# Substitutions in a helical minibinder against a HEPN domain-containing protein

The target was a HEPN domain-containing protein from the Streptosporangiaceae, and the sequence used may represent a single domain of it.

Target sequence: MRWTLGEDTIRRLLTERELQRVQLARETAKTMLAAAESHLASVGKIRDDDPEGAYTLCYDAARKACAALLQAQGLRATSAGGHIALKDAVVAQFASTPEGRPLRRLDQMRRRRNVVEYGSQPGESVTAAELCGQVMTRLDLF

The site was almost entirely helical, and the binder set against it was a helical miniprotein of 93 residues.

Starting design: SMDDEIDEALLLAFYMAVNKYKAILYAELMEKGPDITEKDIIEYKIKFLKVAVRLLKIFIKNVNNKEFKKLAKKELKKVKKKLKEAKKKRKKN

Modelled complex:
Amino acid sequence: MRWTLGEDTIRRLLTERELQRVQLARETAKTMLAAAESHLASVGKIRDDDPEGAYTLCYDAARKACAALLQAQGLRATSAGGHIALKDAVVAQFASTPEGRPLRRLDQMRRRRNVVEYGSQPGESVTAAELCGQVMTRLDLF
Amino acid sequence: SMDDEIDEALLLAFYMAVNKYKAILYAELMEKGPDITEKDIIEYKIKFLKVAVRLLKIFIKNVNNKEFKKLAKKELKKVKKKLKEAKKKRKKN
Repeated sequence: MRWTLGEDTIRRLLTERELQRVQLARETAKTMLAAAESHLASVGKIRDDDPEGAYTLCYDAARKACAALLQAQGLRATSAGGHIALKDAVVAQFASTPEGRPLRRLDQMRRRRNVVEYGSQPGESVTAAELCGQVMTRLDLF
Repeated sequence: SMDDEIDEALLLAFYMAVNKYKAILYAELMEKGPDITEKDIIEYKIKFLKVAVRLLKIFIKNVNNKEFKKLAKKELKKVKKKLKEAKKKRKKN
């Protein structure tokens, strides 16, 4: 998927200097796979003894993946934009498509929104199992 | 619970890792330019499917949620089938 989806959001973030254009950088598939495998396996090893560390490791891995996706497009978040501009740029490009829809839901959940108070959070709700199913059906789409 | 939060965070990390891999492989394929062949596409699809199998296995091993495991195991079977079909198609070409 190219970043033509979400162009208005990308343009705004560039204009506001929350994103910047950078030289393309590429990570090899081998290096990225080794890192991803290590991060996912480490969560399992530490989650019983250091649950906050396991949670942090998951979100750091996801944040780094978002940064890598943007760098493949020649984009990087500035210090002014931070993690919010990074997340907004990725979500704007992917969440409006069927392939990227789960990213929007997963982003909402990663902020530790484990309880939605009735009457204060109207809108669509999916169970964790339904979200996982959506992720699994979208693995080969992109 | 924290255990549930970790499983949902792990799901996110897993999905982002798969998407990052797809983007890297797509970029490598597009470096061939206009001379991309059907054989090239089949080879990159096989590379992606192998990675998906590996990451699914690791996700299944490290998630505690039983429904997540069930859904991921179901998808692993589908991905393994697609990998076999792609390898068969490669042989024909």

Binder helix 1 initially ran along a largely nonpolar target surface that included Y55, C58, A62, L103, L131 and V135. Helix 2 met target L33, E37 and L40, and helix 3 met target C132 and M136. All structures and outcomes described here were computed, and however reasonable they appear, none was measured. Each variant was made from the best design so far and compared with it; substitutions always refer to the binder.

## I58L+F59H

The variant I58L+F59H ranked about level with the starting design and was not retained. In helix 2, leucine at position 58 preserved the packing against target L40 and A41 but no longer reached E37. The more polar histidine at 59 only grazed target M136, against which phenylalanine had packed. Close aromatic contact there therefore appeared dispensable.

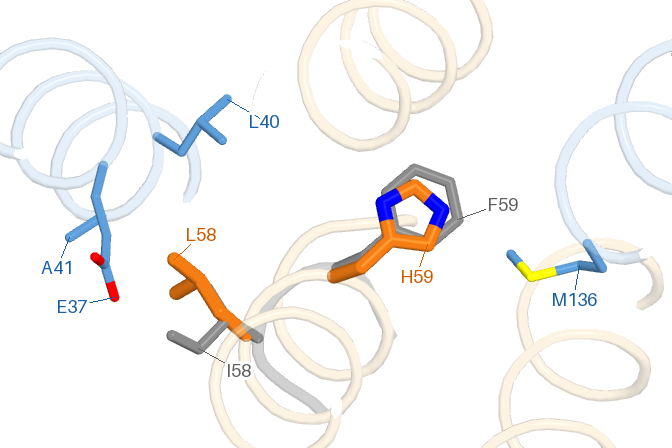
I58L+F59H beside target E37, L40, A41 and M136, with old side chains in gray, new ones in orange and target residues in blue. These views use one predicted model apiece and draw its polar contacts as dashes; the text counts only contacts that most of the models share.

## V18Y+E31Y

V18Y+E31Y, both in helix 1, ranked lower than the starting design. Y18 still packed against target L139 and added a hydrogen bond to its backbone, whereas Y31 gave up the salt bridge to target R26 and found no stable partner. Binder K22 also lost its backbone hydrogen bond to target L141 and its contact with F142. Neither tyrosine could be singled out as the cause.

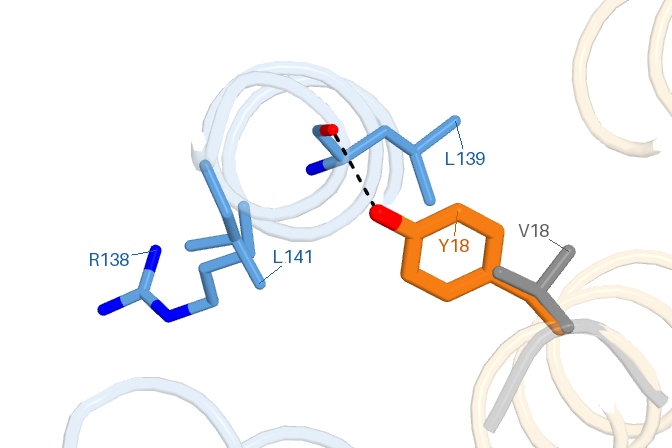
V18Y with target R138, L139 and L141.

## A13G+N19A

The predicted effect of A13G+N19A was strongly negative. Binder A13, in helix 1, had rested against target C58, and glycine lost that contact, only brushing L40. Position 19 exchanged a marginal contact with target L69 for packing on F142. Glycine both removes a methyl group and tends to destabilize helices, which made it the likelier cause, although it was not tested alone.

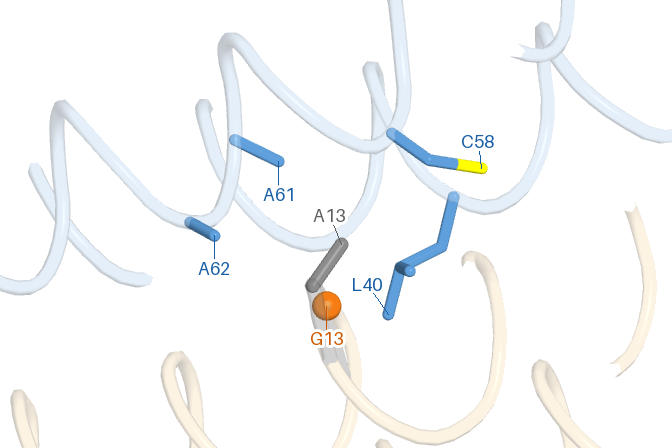
A13G with target L40, C58, A61 and A62.

## V18F+E31S

V18F+E31S left the ranking essentially unchanged. Phenylalanine packed on target L139 as valine had, and serine abandoned the salt bridge to target R26. Binder K22 again lost its hydrogen bond to target L141 and its contact with F142. Since these losses were tolerated here, they seemed insufficient to explain the decline with V18Y+E31Y.

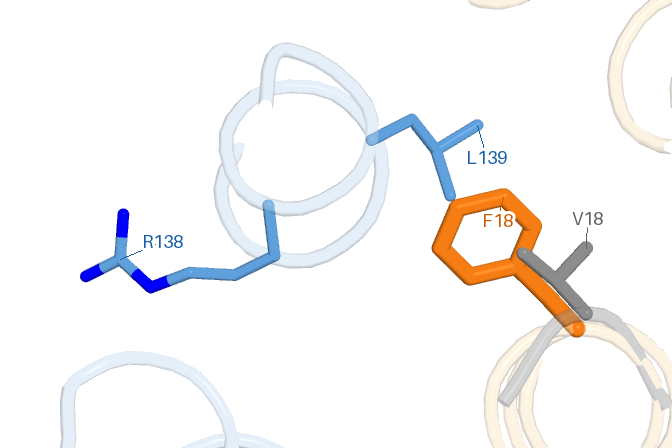
V18F with target R138 and L139.

## E5Q+V18L

By the model, E5Q+V18L was about as likely to bind as the starting design. Near the start of helix 1, glutamine kept the contact with target Y55 but, being neutral, could not maintain the salt bridge to R112. L18 remained against target L139. The ion pair thus appeared to contribute little, and position 18 seemed to accept nonpolar side chains of several sizes.

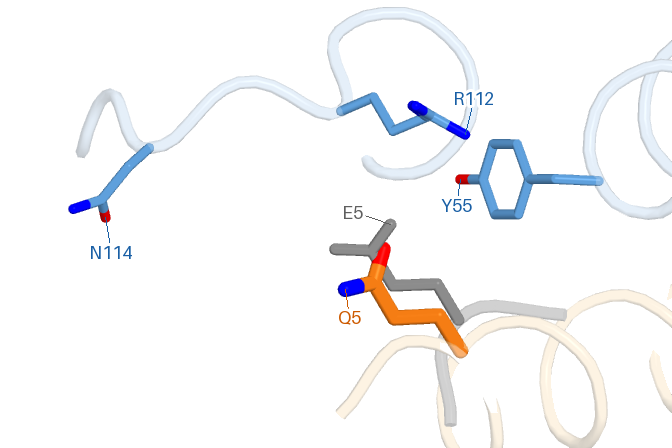
E5Q with target Y55, R112 and N114.

## E31M+A72I

With E31M+A72I, the design ranked lower. Methionine replaced the salt bridge to target R26 with a glancing contact, while isoleucine in helix 3 packed on target M136 as alanine had. Helix 1 lost contacts with target C58, V135 and R138. Because E31S had been tolerated, the added bulk at 72 was a plausible cause, perhaps by shifting how the helices sat on the target.

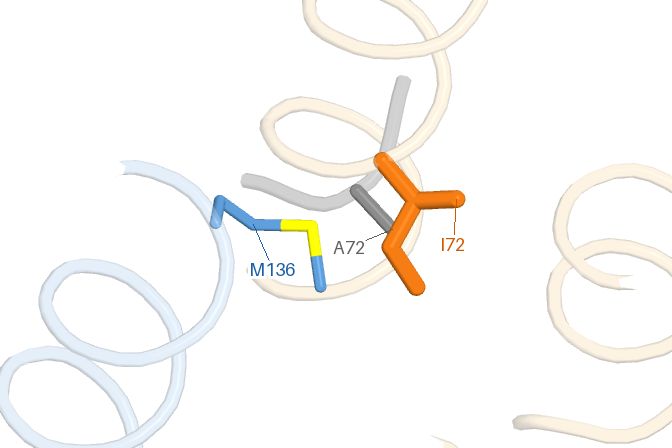
A72I with target M136.

## D7F+F68Y

D7F+F68Y was far less likely to bind, by the model. Binder D7, in helix 1, had formed a salt bridge with target R47, and F68, in helix 3, had packed on target A128 and C132. The variant yielded no reliable binding arrangement, so its contacts could not be interpreted. Chemically, one substitution removed a charge complementary to the arginine, and the other added a hydroxyl at a nonpolar contact.

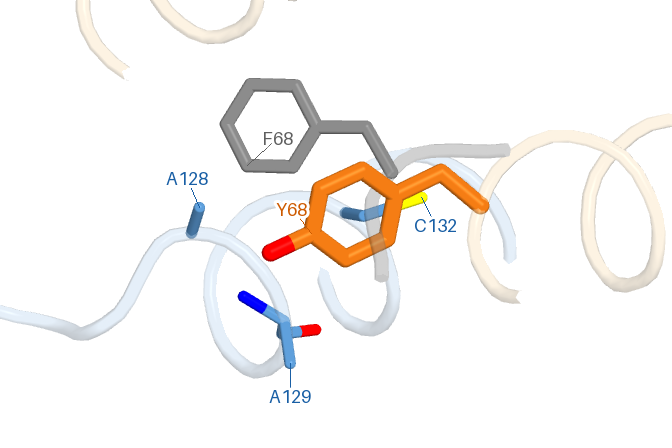
F68Y with target A128, A129 and C132.

## E5M+F68G

The predicted effect of E5M+F68G was negative. Methionine lay against target Y55 and R112 without the former salt bridge. Glycine at 68 lost the ring's packing on target A128 and C132, retaining only slight contact with A129 and C132. As E5Q had removed the same charge without evident cost, the missing side chain in helix 3 offered the more probable explanation.

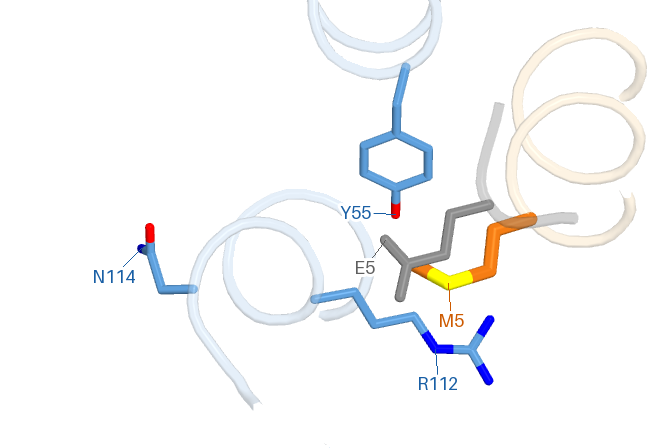
E5M with target Y55, R112 and N114.

## L12R+A17R

L12R+A17R ranked far below the starting design. In helix 1, L12 had packed on target A62 and L106; arginine instead lay against M109 and R105, close to the latter's like charge. R17 pressed on target A36 and A61, where alanine had hardly reached A36, and binder M16 lost target A65 and C66. Charge repulsion and the crowding of long, charged side chains against a nonpolar surface may both have contributed.

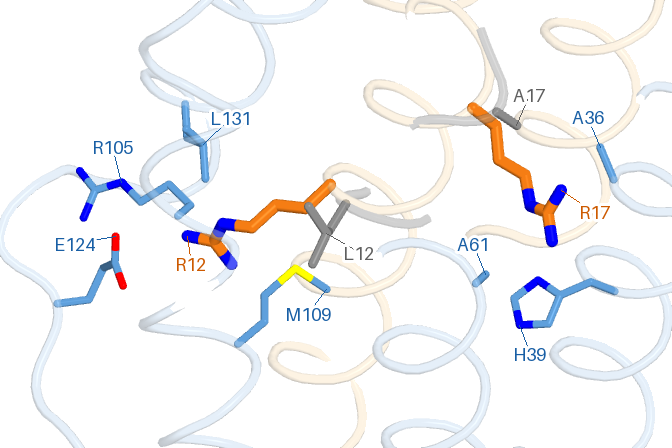
L12R+A17R with target A36, H39, A61, R105, M109, E124 and L131.

## Y21L+F68Y

Y21L+F68Y had no appreciable predicted effect. Leucine in helix 1 covered the same target residues as tyrosine, A29, M32 and L33, and Y68 preserved the packing on target A128 and C132. Tyrosine could evidently be accommodated at 68, which pointed to D7F, and possibly the loss of its salt bridge with target R47, as the main liability in D7F+F68Y.

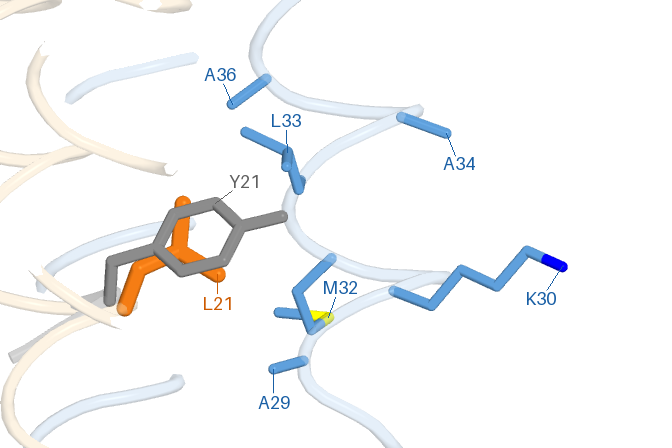
Y21L with target A29, K30, M32, L33, A34 and A36.

## Y21H+E67P

The ranking hardly moved with Y21H+E67P. Histidine lost target A29 but kept M32 and L33, adding a hydrogen bond to the L33 backbone. Binder E67 had only skimmed target A129, and proline made no lasting contact. Proline usually disrupts helices, but its position near the start of helix 3 may have made it tolerable.

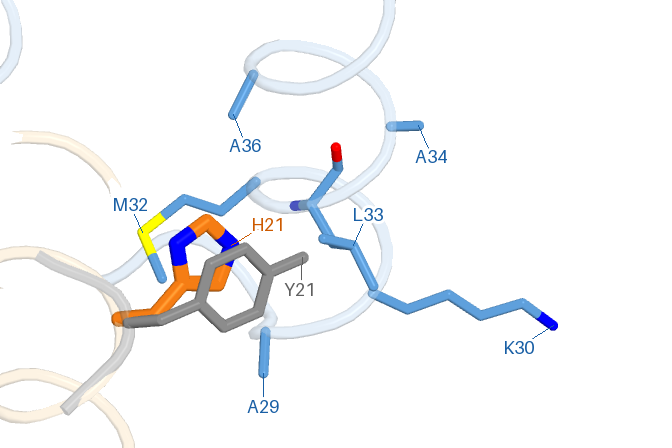
Y21H with target A29, K30, M32, L33, A34 and A36.

## R54E+A72M

The model rated R54E+A72M less likely to bind. In helix 2, R54 had packed on target L33 and paired with E37; glutamate instead placed two negative charges together. M72 reached target C132 as well as M136, but helix 1 lost contacts with target C58, A65 and L139. Repulsion was a reasonable explanation, although this was also another decline involving a larger residue at 72.

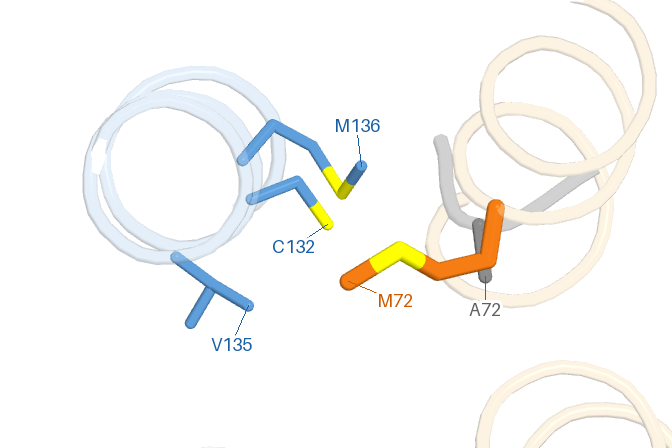
A72M with target C132, V135 and M136.

## I24E+E67N

I24E+E67N ranked much the same as the starting design, which remained the best design so far. Glutamate in helix 1 gave up the isoleucine's packing on target A29 and M32 and only grazed target R26 and A72. N67, like the glutamate before it, scarcely met target A129. Both positions appeared peripheral to the interface.

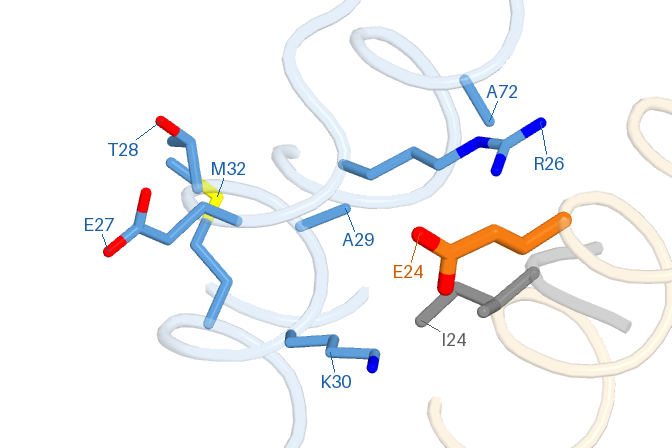
I24E with target R26, E27, T28, A29, K30, M32 and A72.

## L11V+K22H

L11V+K22H was far more likely to bind, by the model, and became the best design so far. The shorter valine kept target L131 and C132 while releasing L106 and V135. Histidine kept target F142 but lost the lysine's packing and backbone hydrogen bond with L141.

Although both substituted residues lost contacts, their neighbors in helix 1 found new partners: L12 exchanged target L106 for L131, and A13 gained target L40 and A62. The smaller residue at 11 may have allowed the helix to settle differently, but the two contributions were not separated.

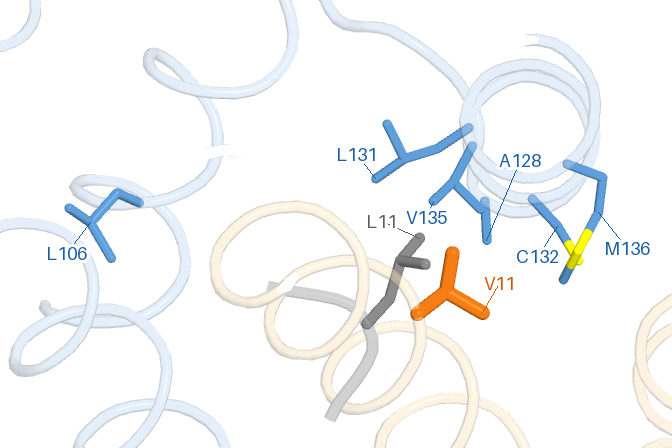
L11V with target L106, A128, L131, C132, V135 and M136.

## V11L+A27R

V11L+A27R, which restored leucine while keeping H22, ranked lower than the best design so far. L11 regained target V135, but the contacts of binder L12 with target L131, and of A13 with target L40 and A62, disappeared. Position 27, late in helix 1, merely exchanged a faint contact with target R26 for one with target A72. This reversal supported a preference for valine at 11, although an effect of the arginine could not be excluded.

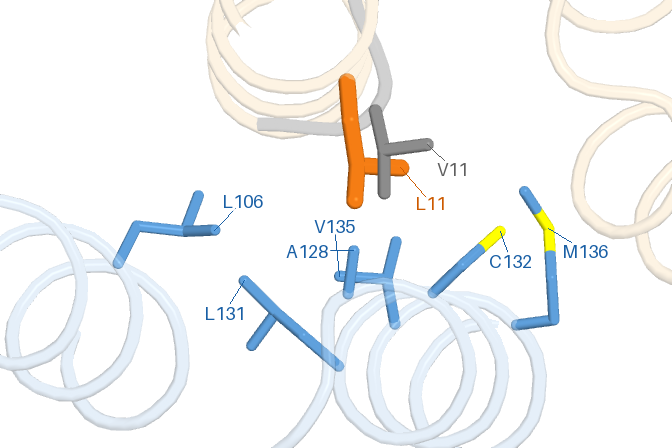
V11L with target L106, A128, L131, C132, V135 and M136.

## E8M+M30L

The predicted effect of E8M+M30L was neutral, and it was not retained. In helix 1, binder E8 had by now formed a salt bridge with target R105 while packing on A128. Methionine kept A128 and traded the ion pair for packing on target L131, an apparently even exchange. Neither residue at 30 made steady contact with the target.

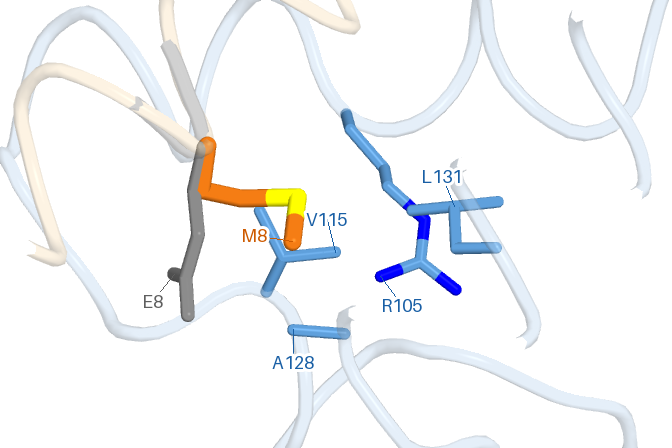
E8M with target R105, V115, A128 and L131.

## M16I+K20M

M16I+K20M ranked higher and was carried forward, together with L11V+K22H, as the best design so far. Isoleucine kept the methionine's contacts with target A62, P102 and L103. K20 had lain against target A65, C66 and L69; methionine retained these and extended to V90, F94 and L103. Farther along this face of helix 1, N19 gained a hydrogen bond to the backbone of target E99. An uncharged, flexible side chain at 20 probably suited this hydrophobic pocket better than lysine, though M16I may have shared in the gain.

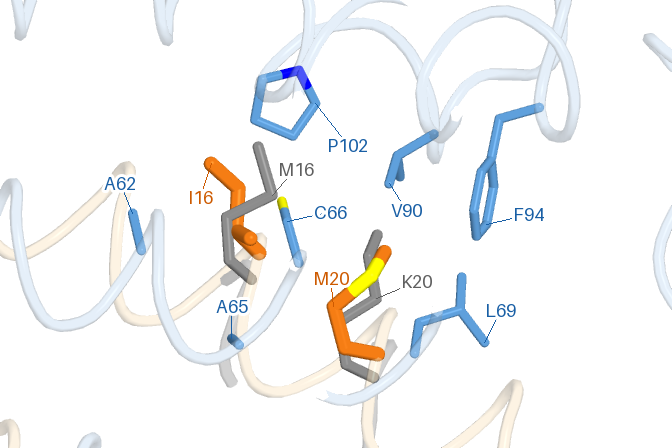
M16I+K20M with target A62, A65, C66, L69, V90, F94 and P102.

## Y15S+F68M

Y15S+F68M ranked alongside the best design so far and did not replace it. Serine in helix 1 kept target P102 and V135 but lost Q134, and binder N19 lost its hydrogen bonds to target E99 and R138. Methionine covered target A128, A129 and C132 just as phenylalanine had. Position 68 thus seemed to need a substantial side chain, but not necessarily a ring.

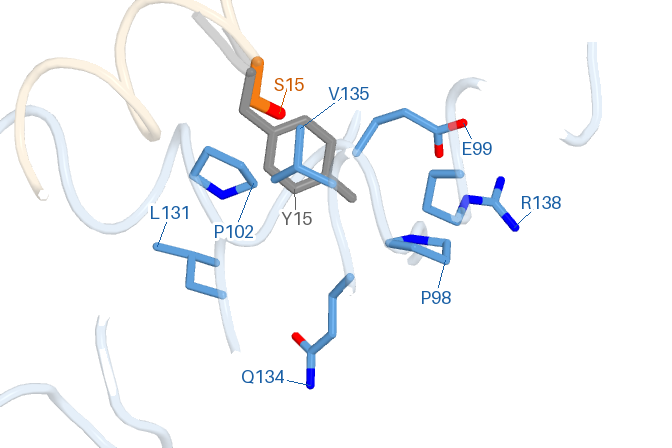
Y15S with target P98, E99, P102, L131, Q134, V135 and R138.

## M2I+Y15A

M2I+Y15A made no clear difference to the predicted likelihood of binding and was not retained. At the tip of helix 1, isoleucine kept target P51 but lost E52, Y55 and R112. Alanine, like serine, preserved target P102 and V135 without reaching Q134. Neither the long methionine nor the tyrosine ring appeared essential.

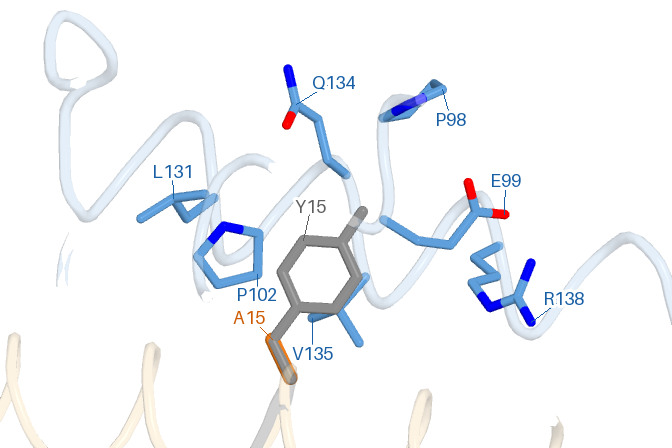
Y15A with target P98, E99, P102, L131, Q134, V135 and R138.

## The final design

The best design overall carried L11V, M16I, K20M and K22H, all in helix 1. It ranked far higher than the starting design, and its interface was predicted with confidence.

Final design: SMDDEIDEALVLAFYIAVNMYHAILYAELMEKGPDITEKDIIEYKIKFLKVAVRLLKIFIKNVNNKEFKKLAKKELKKVKKKLKEAKKKRKKN

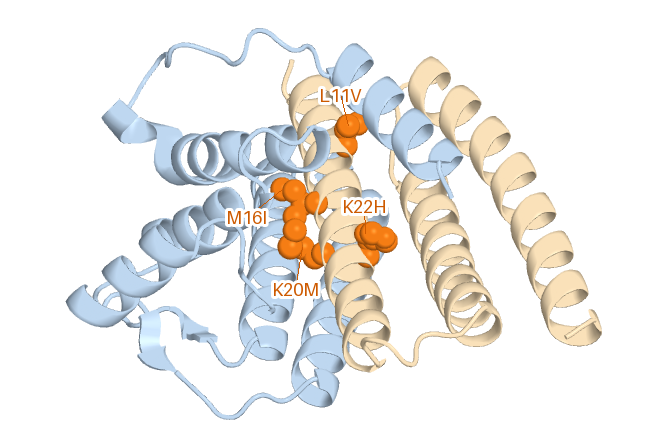
The final complex, with the target in pale blue, the binder in pale orange and the side chains that differ from the start as orange spheres.

## What the predictions favor at this site

The predictions favored a closely fitted, nonpolar face on binder helix 1. This comprised a compact valine at 11 against target L131 and C132, leucine at 12 near target M109 and L131, alanine at 13 against target C58, isoleucine at 16 against target A62 and L103, and methionine at 20 reaching target V90 and F94. Histidine at 22, beside target R138 and F142, belonged to the same favored combination. Because substitutions came in pairs, these individual assignments remain inferences.

Around this core, the model favored keeping binder D7 opposite target R47, binder R54 opposite target E37, and a large side chain at 68 over target A128 and C132, where phenylalanine, tyrosine and methionine all served. Binder positions 2, 5, 8, 15, 21, 24, 58, 59 and 67 tolerated the changes seen in neutral variants, and the salt bridges from E5, E8 and E31 each appeared expendable.

The changes to avoid, on these predictions, were glycine at 13 or 68, arginines at 12 and 17, phenylalanine at 7, an acid at 54 and added bulk at 72. Tyrosines at 18 and 31 were also unfavorable together. Overall, the target appeared to reward well-sized nonpolar side chains at the center of the site and complementary charges at R47 and E37.